Designing a nanobody against a DUF4286 family protein

The target is a DUF4286 family protein from Alphaproteobacteria, possibly one domain of it. The site spans a helix rich in charged and polar residues and the strands beside it.

Target sequence: MKYARVINIELKSSQDLEIFYKKWEKWLPENMPKAVSRTLVRTSPNSTLMMAVYESEEIAESAREVVQKFFDLASEHMHDVVELHGEVMLD

Starting nanobody: QLQLVESGGGLVQAGGSLRLSCTASGSTDSMGWFRQGPGKEREFVASIFVSSGSTYYVDSVKGRFTISRDNAKNTLYLQMNSLKSEDTAVYYCAARRDSYDWLYDHWGKGTRVTVSS

Predicted complex (target, then binder):
Amino acid sequence: MKYARVINIELKSSQDLEIFYKKWEKWLPENMPKAVSRTLVRTSPNSTLMMAVYESEEIAESAREVVQKFFDLASEHMHDVVELHGEVMLD
Amino acid sequence: QLQLVESGGGLVQAGGSLRLSCTASGSTDSMGWFRQGPGKEREFVASIFVSSGSTYYVDSVKGRFTISRDNAKNTLYLQMNSLKSEDTAVYYCAARRDSYDWLYDHWGKGTRVTVSS
């Protein structure tokens, strides 16, 4: 069963969002487990929504620590984070 | 209330070593070290996940700093070797108590490290 994680991220400013994006873009190819899909959406000048679909819940859980490592690296730019996750019911 | 108490900071010559300690008053999901240099924003240094033992470092300290944890003592360590003047900062211990938290929400008061040439 495919599994999704959706993370809403509030950055400290629009400039912090730009820096966060550049760090993510550089970091992602060398560090993240393969996903069925991965999308980063700018929802306001200083907000993003990160959406990832994985082949299984097990893969999604293994990716959690990897995402946390990136958030540790980028934490000086971040103000707040809210996560939702669950099984993919329709794709 | 989770409390974090750092120690081990001081004055050291470039090329020298220091070991920082941070004792937590309760359980945590992960812990880390951050630092704030003069006139700079606080930045990430290193982190460790309590259950897996997995670690991560900012590139500027890789190969010089080692994060570790003594689970029995609830104590986090940062071994800092080959210190450089740019490592001069107040070092903060930080913790995430709940696996649902993505950001560090518990912080120590910090311990000062000064690296002289």
């Amino acid at each position: 069963m495919k599994y999704a994680r959706v993370i809403n991220i509030e950055l400290k400013s629009s400039q912090d969002l730009e820096i966060f994006y550049k760090k993510w873009e550089k970091w992602l190819p060398e560090n993240m487990p393969k996903a069925v899909s991965r999308t980063l959406v700018r929802t306001s000048p200083n907000s993003t929504l990160m959406m990832a679909v994985y082949e299984s819940e097990e893969i999604a859980e293994s990716a959690r620590e990897v995402v946390q490592k990136f958030f540790d690296l980028a934490s000086e730019h971040m103000h707040d984070v809210v996560e939702l996750h669950g099984e993919v019911m329709l794709d | 209330q989770l409390q974090l108490v750092e120690s081990g900071g001081g004055l050291v010559q470039a090329g020298g070593s220091l070991r920082l300690s941070c004792t937590a008053s309760g359980s945590t999901d992960s812990m880390g070290w951050f630092r704030q240099g003069p006139g700079k924003e606080r930045e990430f240094v290193a982190s460790i996940f309590v259950s897996s033992g997995s670690t991560y470092y900012v590139d500027s300290v890789k190969g010089r700093f080692t994060i570790s944890r003594d689970n029995a003592k609830n104590t986090l360590y940062l071994q800092m070797n080959s210190l450089k003047s740019e490592d001069t900062a107040v070092y903060y211990c930080a913790a995430r108590r709940d696996s649902y938290d993505w950001l560090y929400d518990h912080w120590g008061k910090g311990t000062r490290v000064t690296v002289s040439s």

All structures and outcomes here are computed by a prediction model, and none is measured. Residues are numbered sequentially along each chain, not by an antibody scheme. Mutations are always in the binder, and each trial is compared with the parent, the best design so far.

1. In the binder, S52 hydrogen-bonds to target E65, and S99 makes a backbone hydrogen bond with target R64. Does S52D+S99D bring stronger predicted binding than the parent's? No, it weakens. D99 keeps the backbone bond, but D52 puts a negative charge beside E65, and binder S54 loses its bond to target K69. Repulsion between the acids is a likely cause.

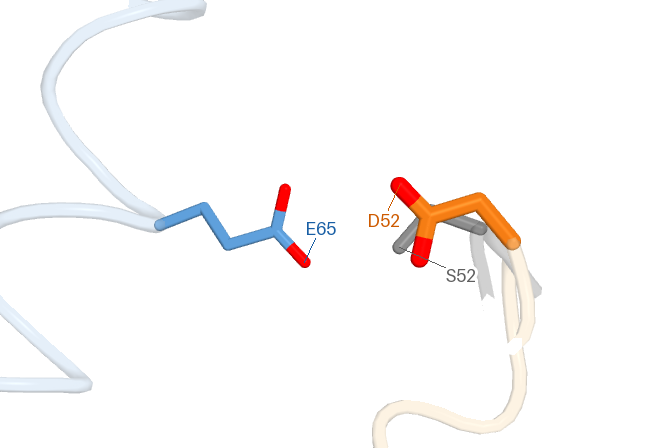
S52D beside target E65, with the old side chain gray, the new one orange and target residues blue. Each close-up shows one of several predicted models, with close polar atoms joined by dashes; the text counts only contacts that most of the models share.

2. Binder D98 has no steady contact, while S99 has its backbone bond to target R64. Would D98S+S99P be expected to bind less well than the parent? No, it is predicted to bind better, and it becomes the parent. S98 also lacks a steady contact, and P99 makes a backbone bond with target Q68. Binder R96 gains a salt bridge to target D72, and binder F34 meets target S75. Proline may stiffen the loop in a useful shape, though removing the aspartate could also help.

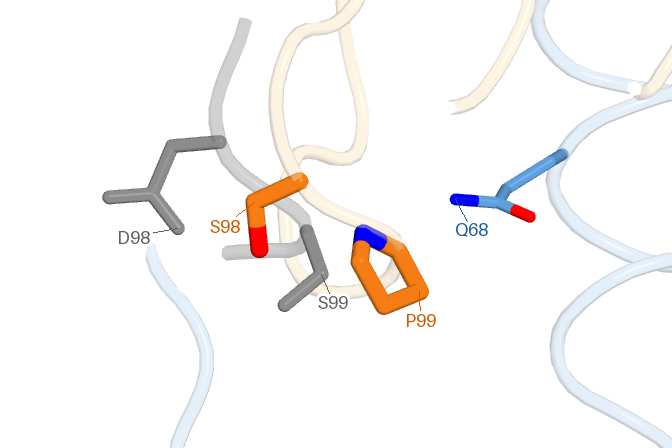
D98S+S99P with target Q68.

3. Binder F49 lies against target E65, Q68 and K69, while W102 nestles among target R5, I7, R64, V67, Q68, F71, V81 and E83. Is F49V+W102L likely to reinforce the interaction? No, it is predicted to undermine it severely. V49 only grazes E65, and L102 retains just I7, F71, V81 and E83. The smaller side chains probably cannot cover the surface that the rings do.

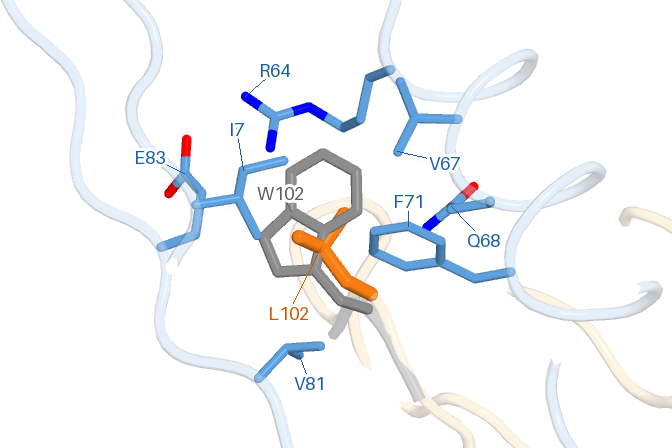
W102L among target I7, R64, V67, Q68, F71, V81 and E83.

4. Binder W102 spans the target's helix and strands, and L103 rests on target F71, M78, D80 and V81. Is W102K+L103I predicted to be better, worse or tied? Far worse. K102 forms a salt bridge with target E83 but sits near the positive target R5, and I103 makes only glancing contacts. A charge pair seems a poor substitute for broad nonpolar packing.

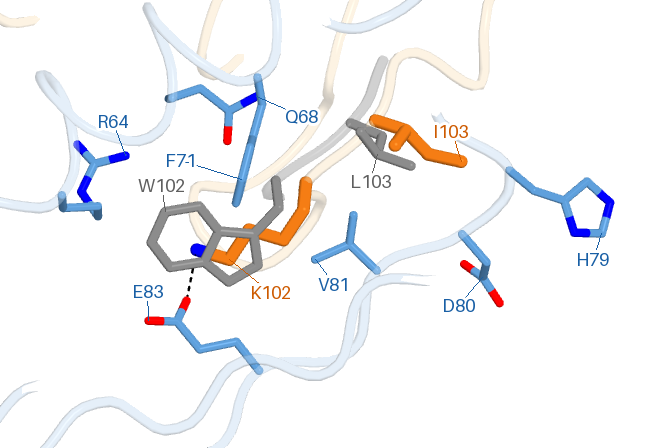
W102K+L103I with target R64, Q68, F71, H79, D80, V81 and E83.

5. Binder R96 bonds to the backbone of target Q68 and pairs with target D72, while Y100 leans on target R64. Going by predicted binding, is R96G+Y100M one to keep or toss? Toss, as it worsens greatly. G96 has no steady contact, M100 shifts to target H85, and the loop's backbone bonds rearrange. Losing the arginine's links to the helix may matter most, and glycine may loosen the loop.

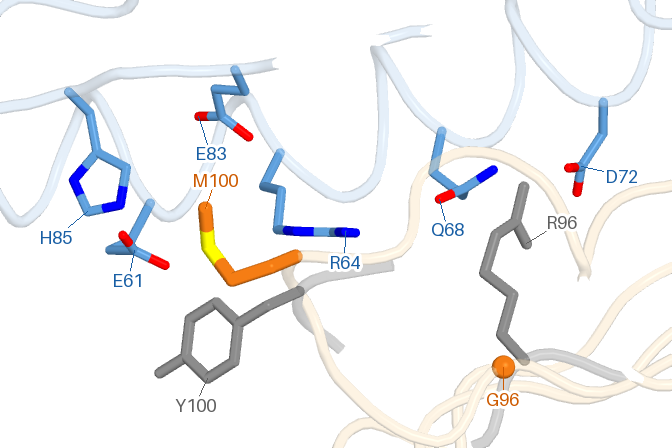
R96G+Y100M with target E61, R64, Q68, D72, E83 and H85.

6. Binder R96 holds target Q68 and D72, and W102 fills the space between helix and strands. Does R96K+W102D strengthen predicted binding? No, it weakens sharply. The model cannot place this variant reliably, so there are no contacts to interpret. An aspartate would plausibly be costly in a largely nonpolar pocket next to target E83.

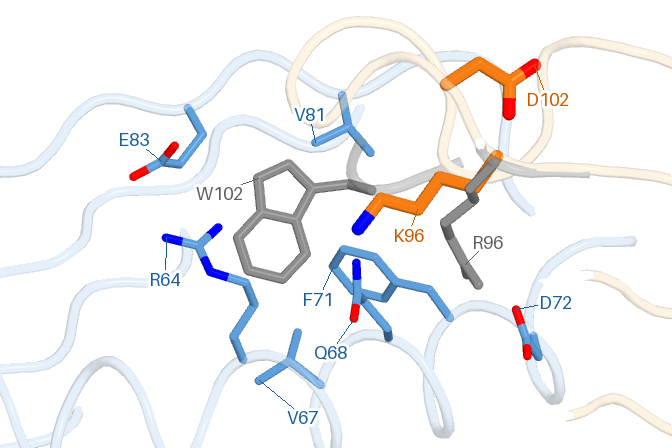
R96K+W102D laid onto the parent's pose, with target R64, Q68, F71, D72 and E83.

7. Binder F49 covers target E65, Q68 and K69, and S52 bonds to E65. Would F49E+S52N be expected to bind less well than the parent? Yes, less well. Neither new residue holds a steady contact, and binder S54 lets go of K69. Glutamate probably suits this patch poorly, since it lacks the ring's flat surface and brings a negative charge toward an acidic stretch of helix.

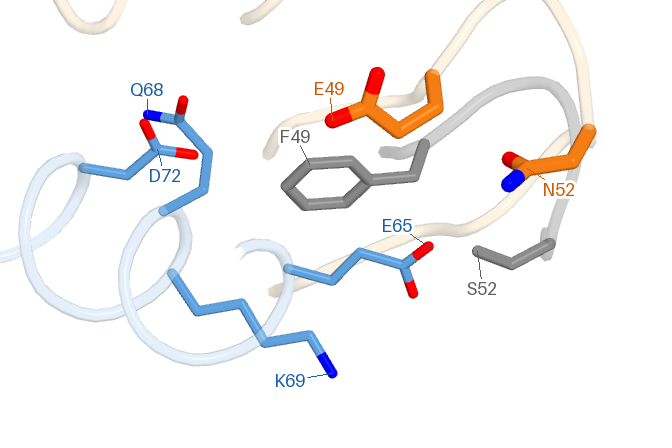
F49E+S52N with target E65, Q68, K69 and D72.

8. Binder R96 engages target Q68 and D72, and L103 touches target F71, M78, D80 and V81. Is R96H+L103Y likely to reinforce the interaction? No, the modelled interaction is much weaker. H96 bonds to Q68 but has no salt bridge to D72. Y103 bonds to the backbone of target H79 while leaving F71, M78 and V81. The new bonds apparently cannot repay the lost charge pair and nonpolar contact.

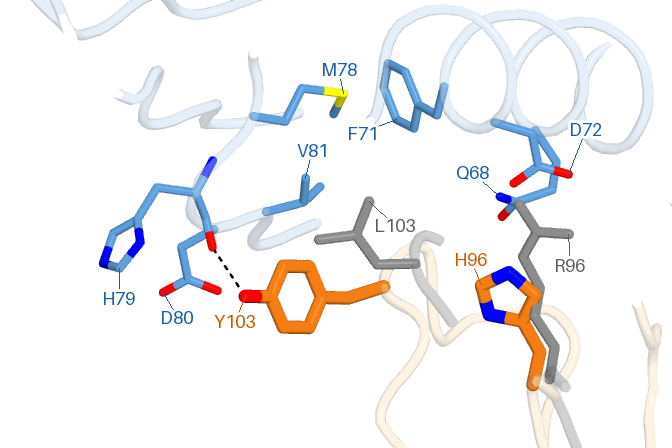
R96H+L103Y with target Q68, F71, D72, M78, H79, D80 and V81.

9. Binder L103 sits on the patch around target M78 and V81, and Y104 both touches and hydrogen-bonds to target D72. Does L103M+Y104Q come out better, worse or tied in the prediction? Far worse. No dependable arrangement of the complex emerges, so contacts cannot explain the result or divide the blame.

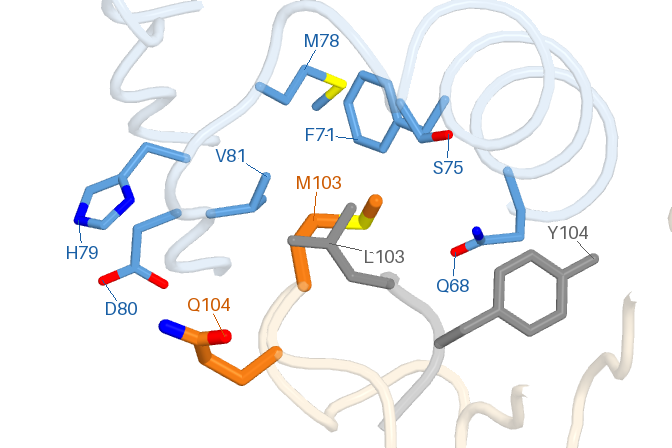
L103M+Y104Q with target Q68, F71, S75, M78, H79, D80 and V81.

10. Binder D29 has no steady contact, and Y100 lies against target R64. Should D29Y+Y100D be kept or tossed? Kept, since predicted binding improves, and this is the new parent. Y29 rests on target Q68 and hydrogen-bonds to it. D100 forms a salt bridge with R64, which binder P99 now also touches and bonds to. Both mutations plausibly help, one by adding a contact and the other by matching a charge.

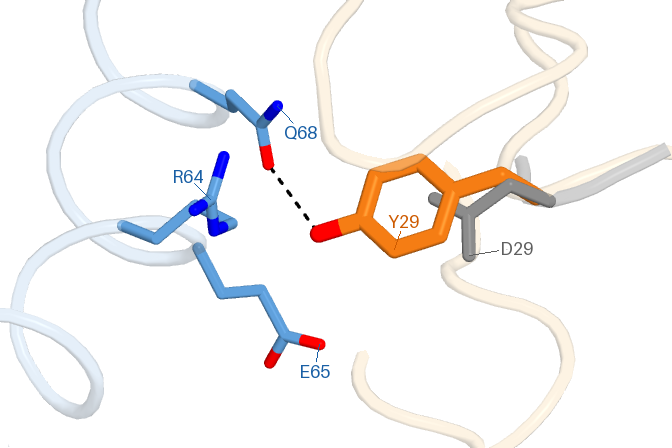
D29Y with target R64, E65 and Q68.

11. Binder R96 still grips target Q68 and D72, and L103 contacts target M78, D80 and V81. Does R96Y+L103I give stronger predicted binding than the parent's? No, it is far weaker. The binder's placement is too uncertain to read. Tyrosine cannot supply arginine's positive charge, which may contribute, as may isoleucine's different branching.

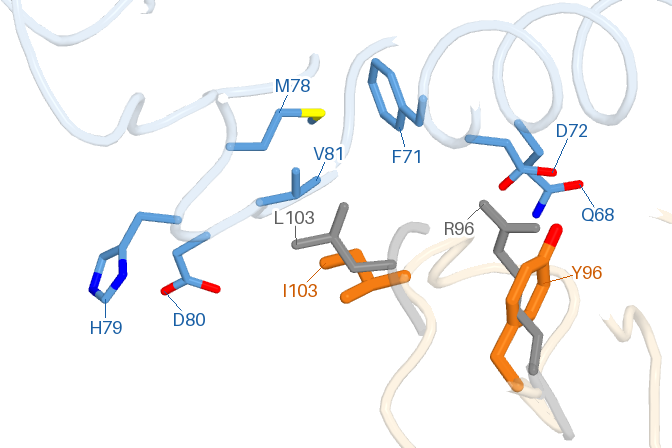
R96Y+L103I laid onto the parent's pose, with target Q68, D72, M78, D80 and V81.

12. Binder F49 lies across target E65, Q68 and K69, with S52 bonded to E65. Would F49S+S52H be expected to bind less well than the parent? Yes, much less well. Neither replacement makes a lasting contact, binder Y29 loses Q68, and binder S54 loses K69. The wider losses suggest that the original pair helps seat its neighbors on the helix.

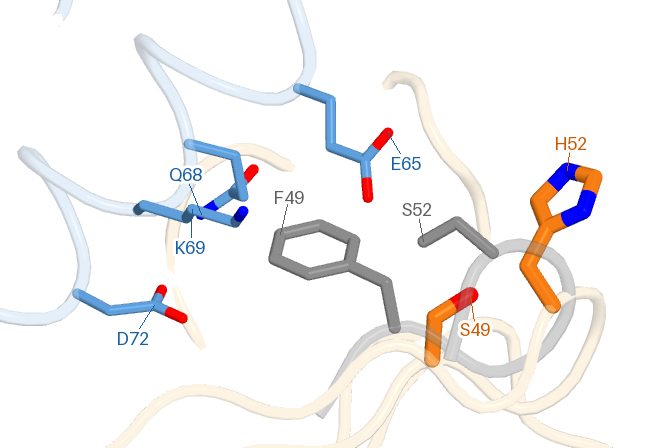
F49S+S52H with target E65, Q68, K69 and D72.

13. Binder D100 pairs with target R64, and L103 rests on target M78, D80 and V81. Is D100W+L103K likely to reinforce the interaction? No, it is predicted to undermine it. W100 lies against R64 with no salt bridge. K103 keeps D80 and V81 and bonds to the backbone of target H79, but leaves M78. Either the lost charge pair or the reduced nonpolar contact could be responsible.

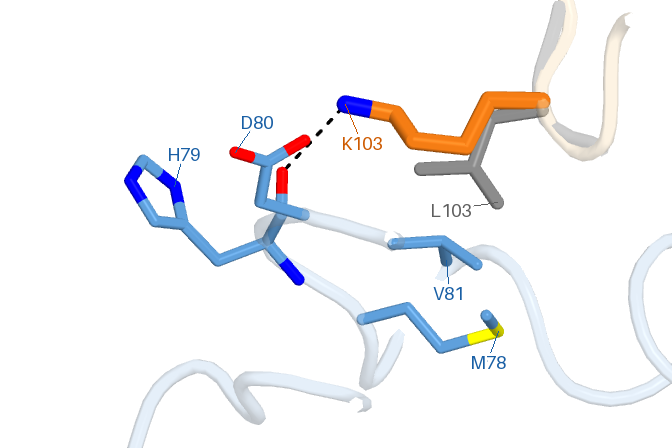
L103K with target M78, H79, D80 and V81.

14. Binder P99 touches target R64 and makes backbone bonds with it and target Q68, while D100 pairs with R64. Is P99Q+D100Q better, worse or tied in computed binding? Worse. Q99 keeps both backbone bonds but loses the packing, and Q100 only brushes R64. The lost salt bridge and a more flexible loop are both plausible causes.

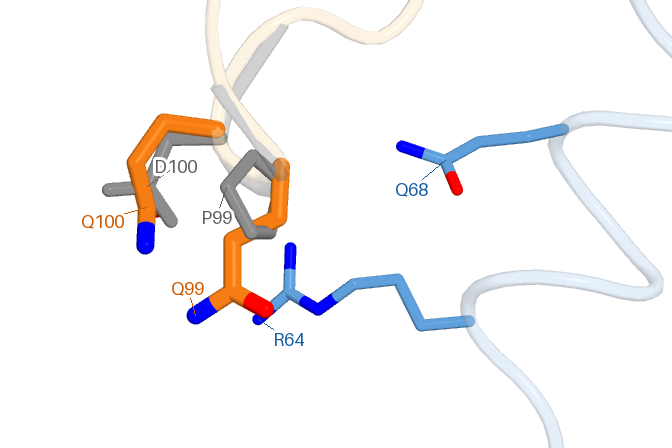
P99Q+D100Q with target R64 and Q68.

15. Binder F49 contacts target E65, Q68 and K69, and L103 contacts target M78, D80 and V81. Is F49M+L103I one to keep or toss? Toss, because predicted binding falls steeply. M49 retains only E65, and I103 only V81. Both replacements are hydrophobic, so shape appears to matter as well as nonpolar character.

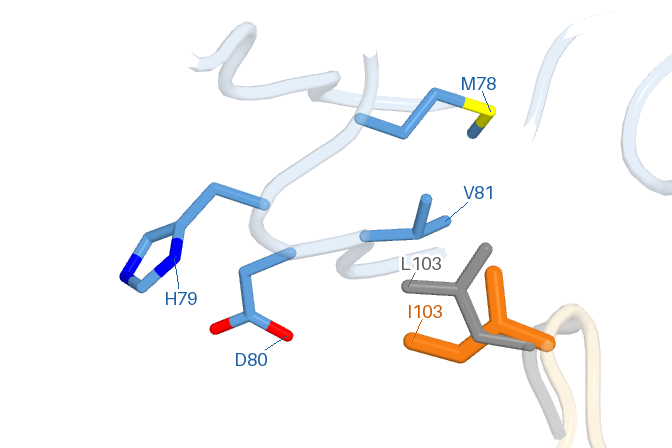
L103I with target M78, H79, D80 and V81.

16. Binder Y29 and Y104 each touch and hydrogen-bond to a target residue, Q68 and D72 respectively. Does Y29F+Y104F bring stronger predicted binding? No, it weakens. Both bonds disappear with the hydroxyl groups. F104 stays against D72, but F29 scarcely reaches Q68, which suggests that the hydroxyl at position 29 holds its ring in place.

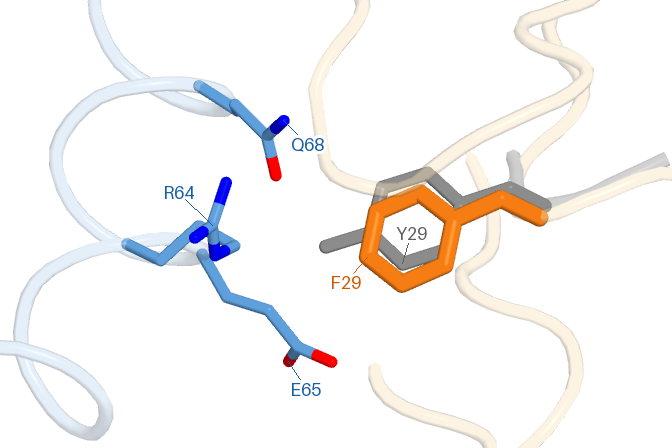
Y29F with target R64, E65 and Q68.

17. Binder Y56 lies against target W27, K69 and L73, and Y104 touches and bonds to target D72. Would Y56F+Y104M be expected to bind less well than the parent? No, it is predicted to bind better, and both mutations stay. F56 keeps the same contacts, while M104 only skims D72. These contacts do not explain the gain. They do suggest that the bond from position 104 is dispensable, and that the loss in trial 16 may owe more to Y29F.

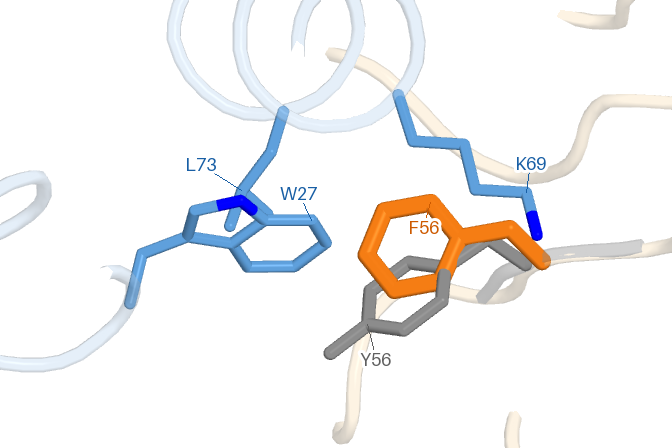
Y56F with target W27, K69 and L73.

The best design comes from trial 17 and carries D29Y+Y56F+D98S+S99P+Y100D+Y104M. It is predicted to bind far better than the starting nanobody, and its interface is modelled with confidence.

Final sequence: QLQLVESGGGLVQAGGSLRLSCTASGSTYSMGWFRQGPGKEREFVASIFVSSGSTFYVDSVKGRFTISRDNAKNTLYLQMNSLKSEDTAVYYCAARRSPDDWLMDHWGKGTRVTVSS

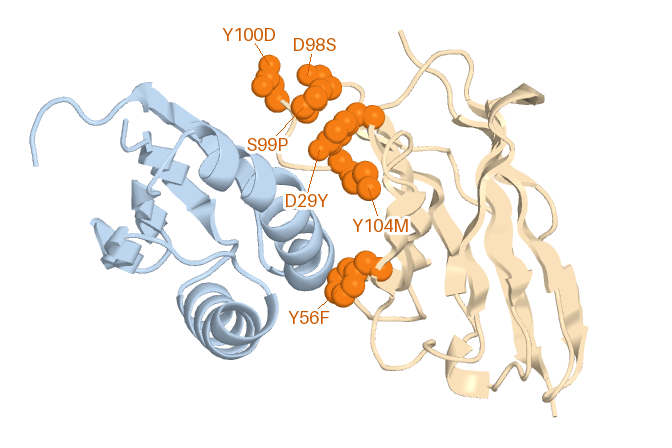
The whole final complex, with the target pale blue, the binder pale orange and side chains that differ from the start as orange spheres.

The predictions favor a binder built around W102, L103, R96 and F49. Tryptophan at 102 fills the pocket between the target's helix and strands, and leucine at 103 fits against target F71, M78, D80 and V81. Arginine at 96 links target Q68 and D72, and phenylalanine at 49 covers target E65, Q68 and K69. Every variant that alters one of these fares worse, although the mutations come in pairs, so individual roles remain inferences.

Around this core, the predictions favor tyrosine at 29 for target Q68, proline at 99 with serine at 98, aspartate at 100 for target R64, and serine at 52 for target E65. Positions 56 and 104 appear not to need a hydroxyl. The changes to avoid, by these predictions, are an acid beside target E65, a charge or a smaller side chain at 102, loss of the salt bridge to target D72, and even conservative-looking swaps at 49 and 103 that reduce contact.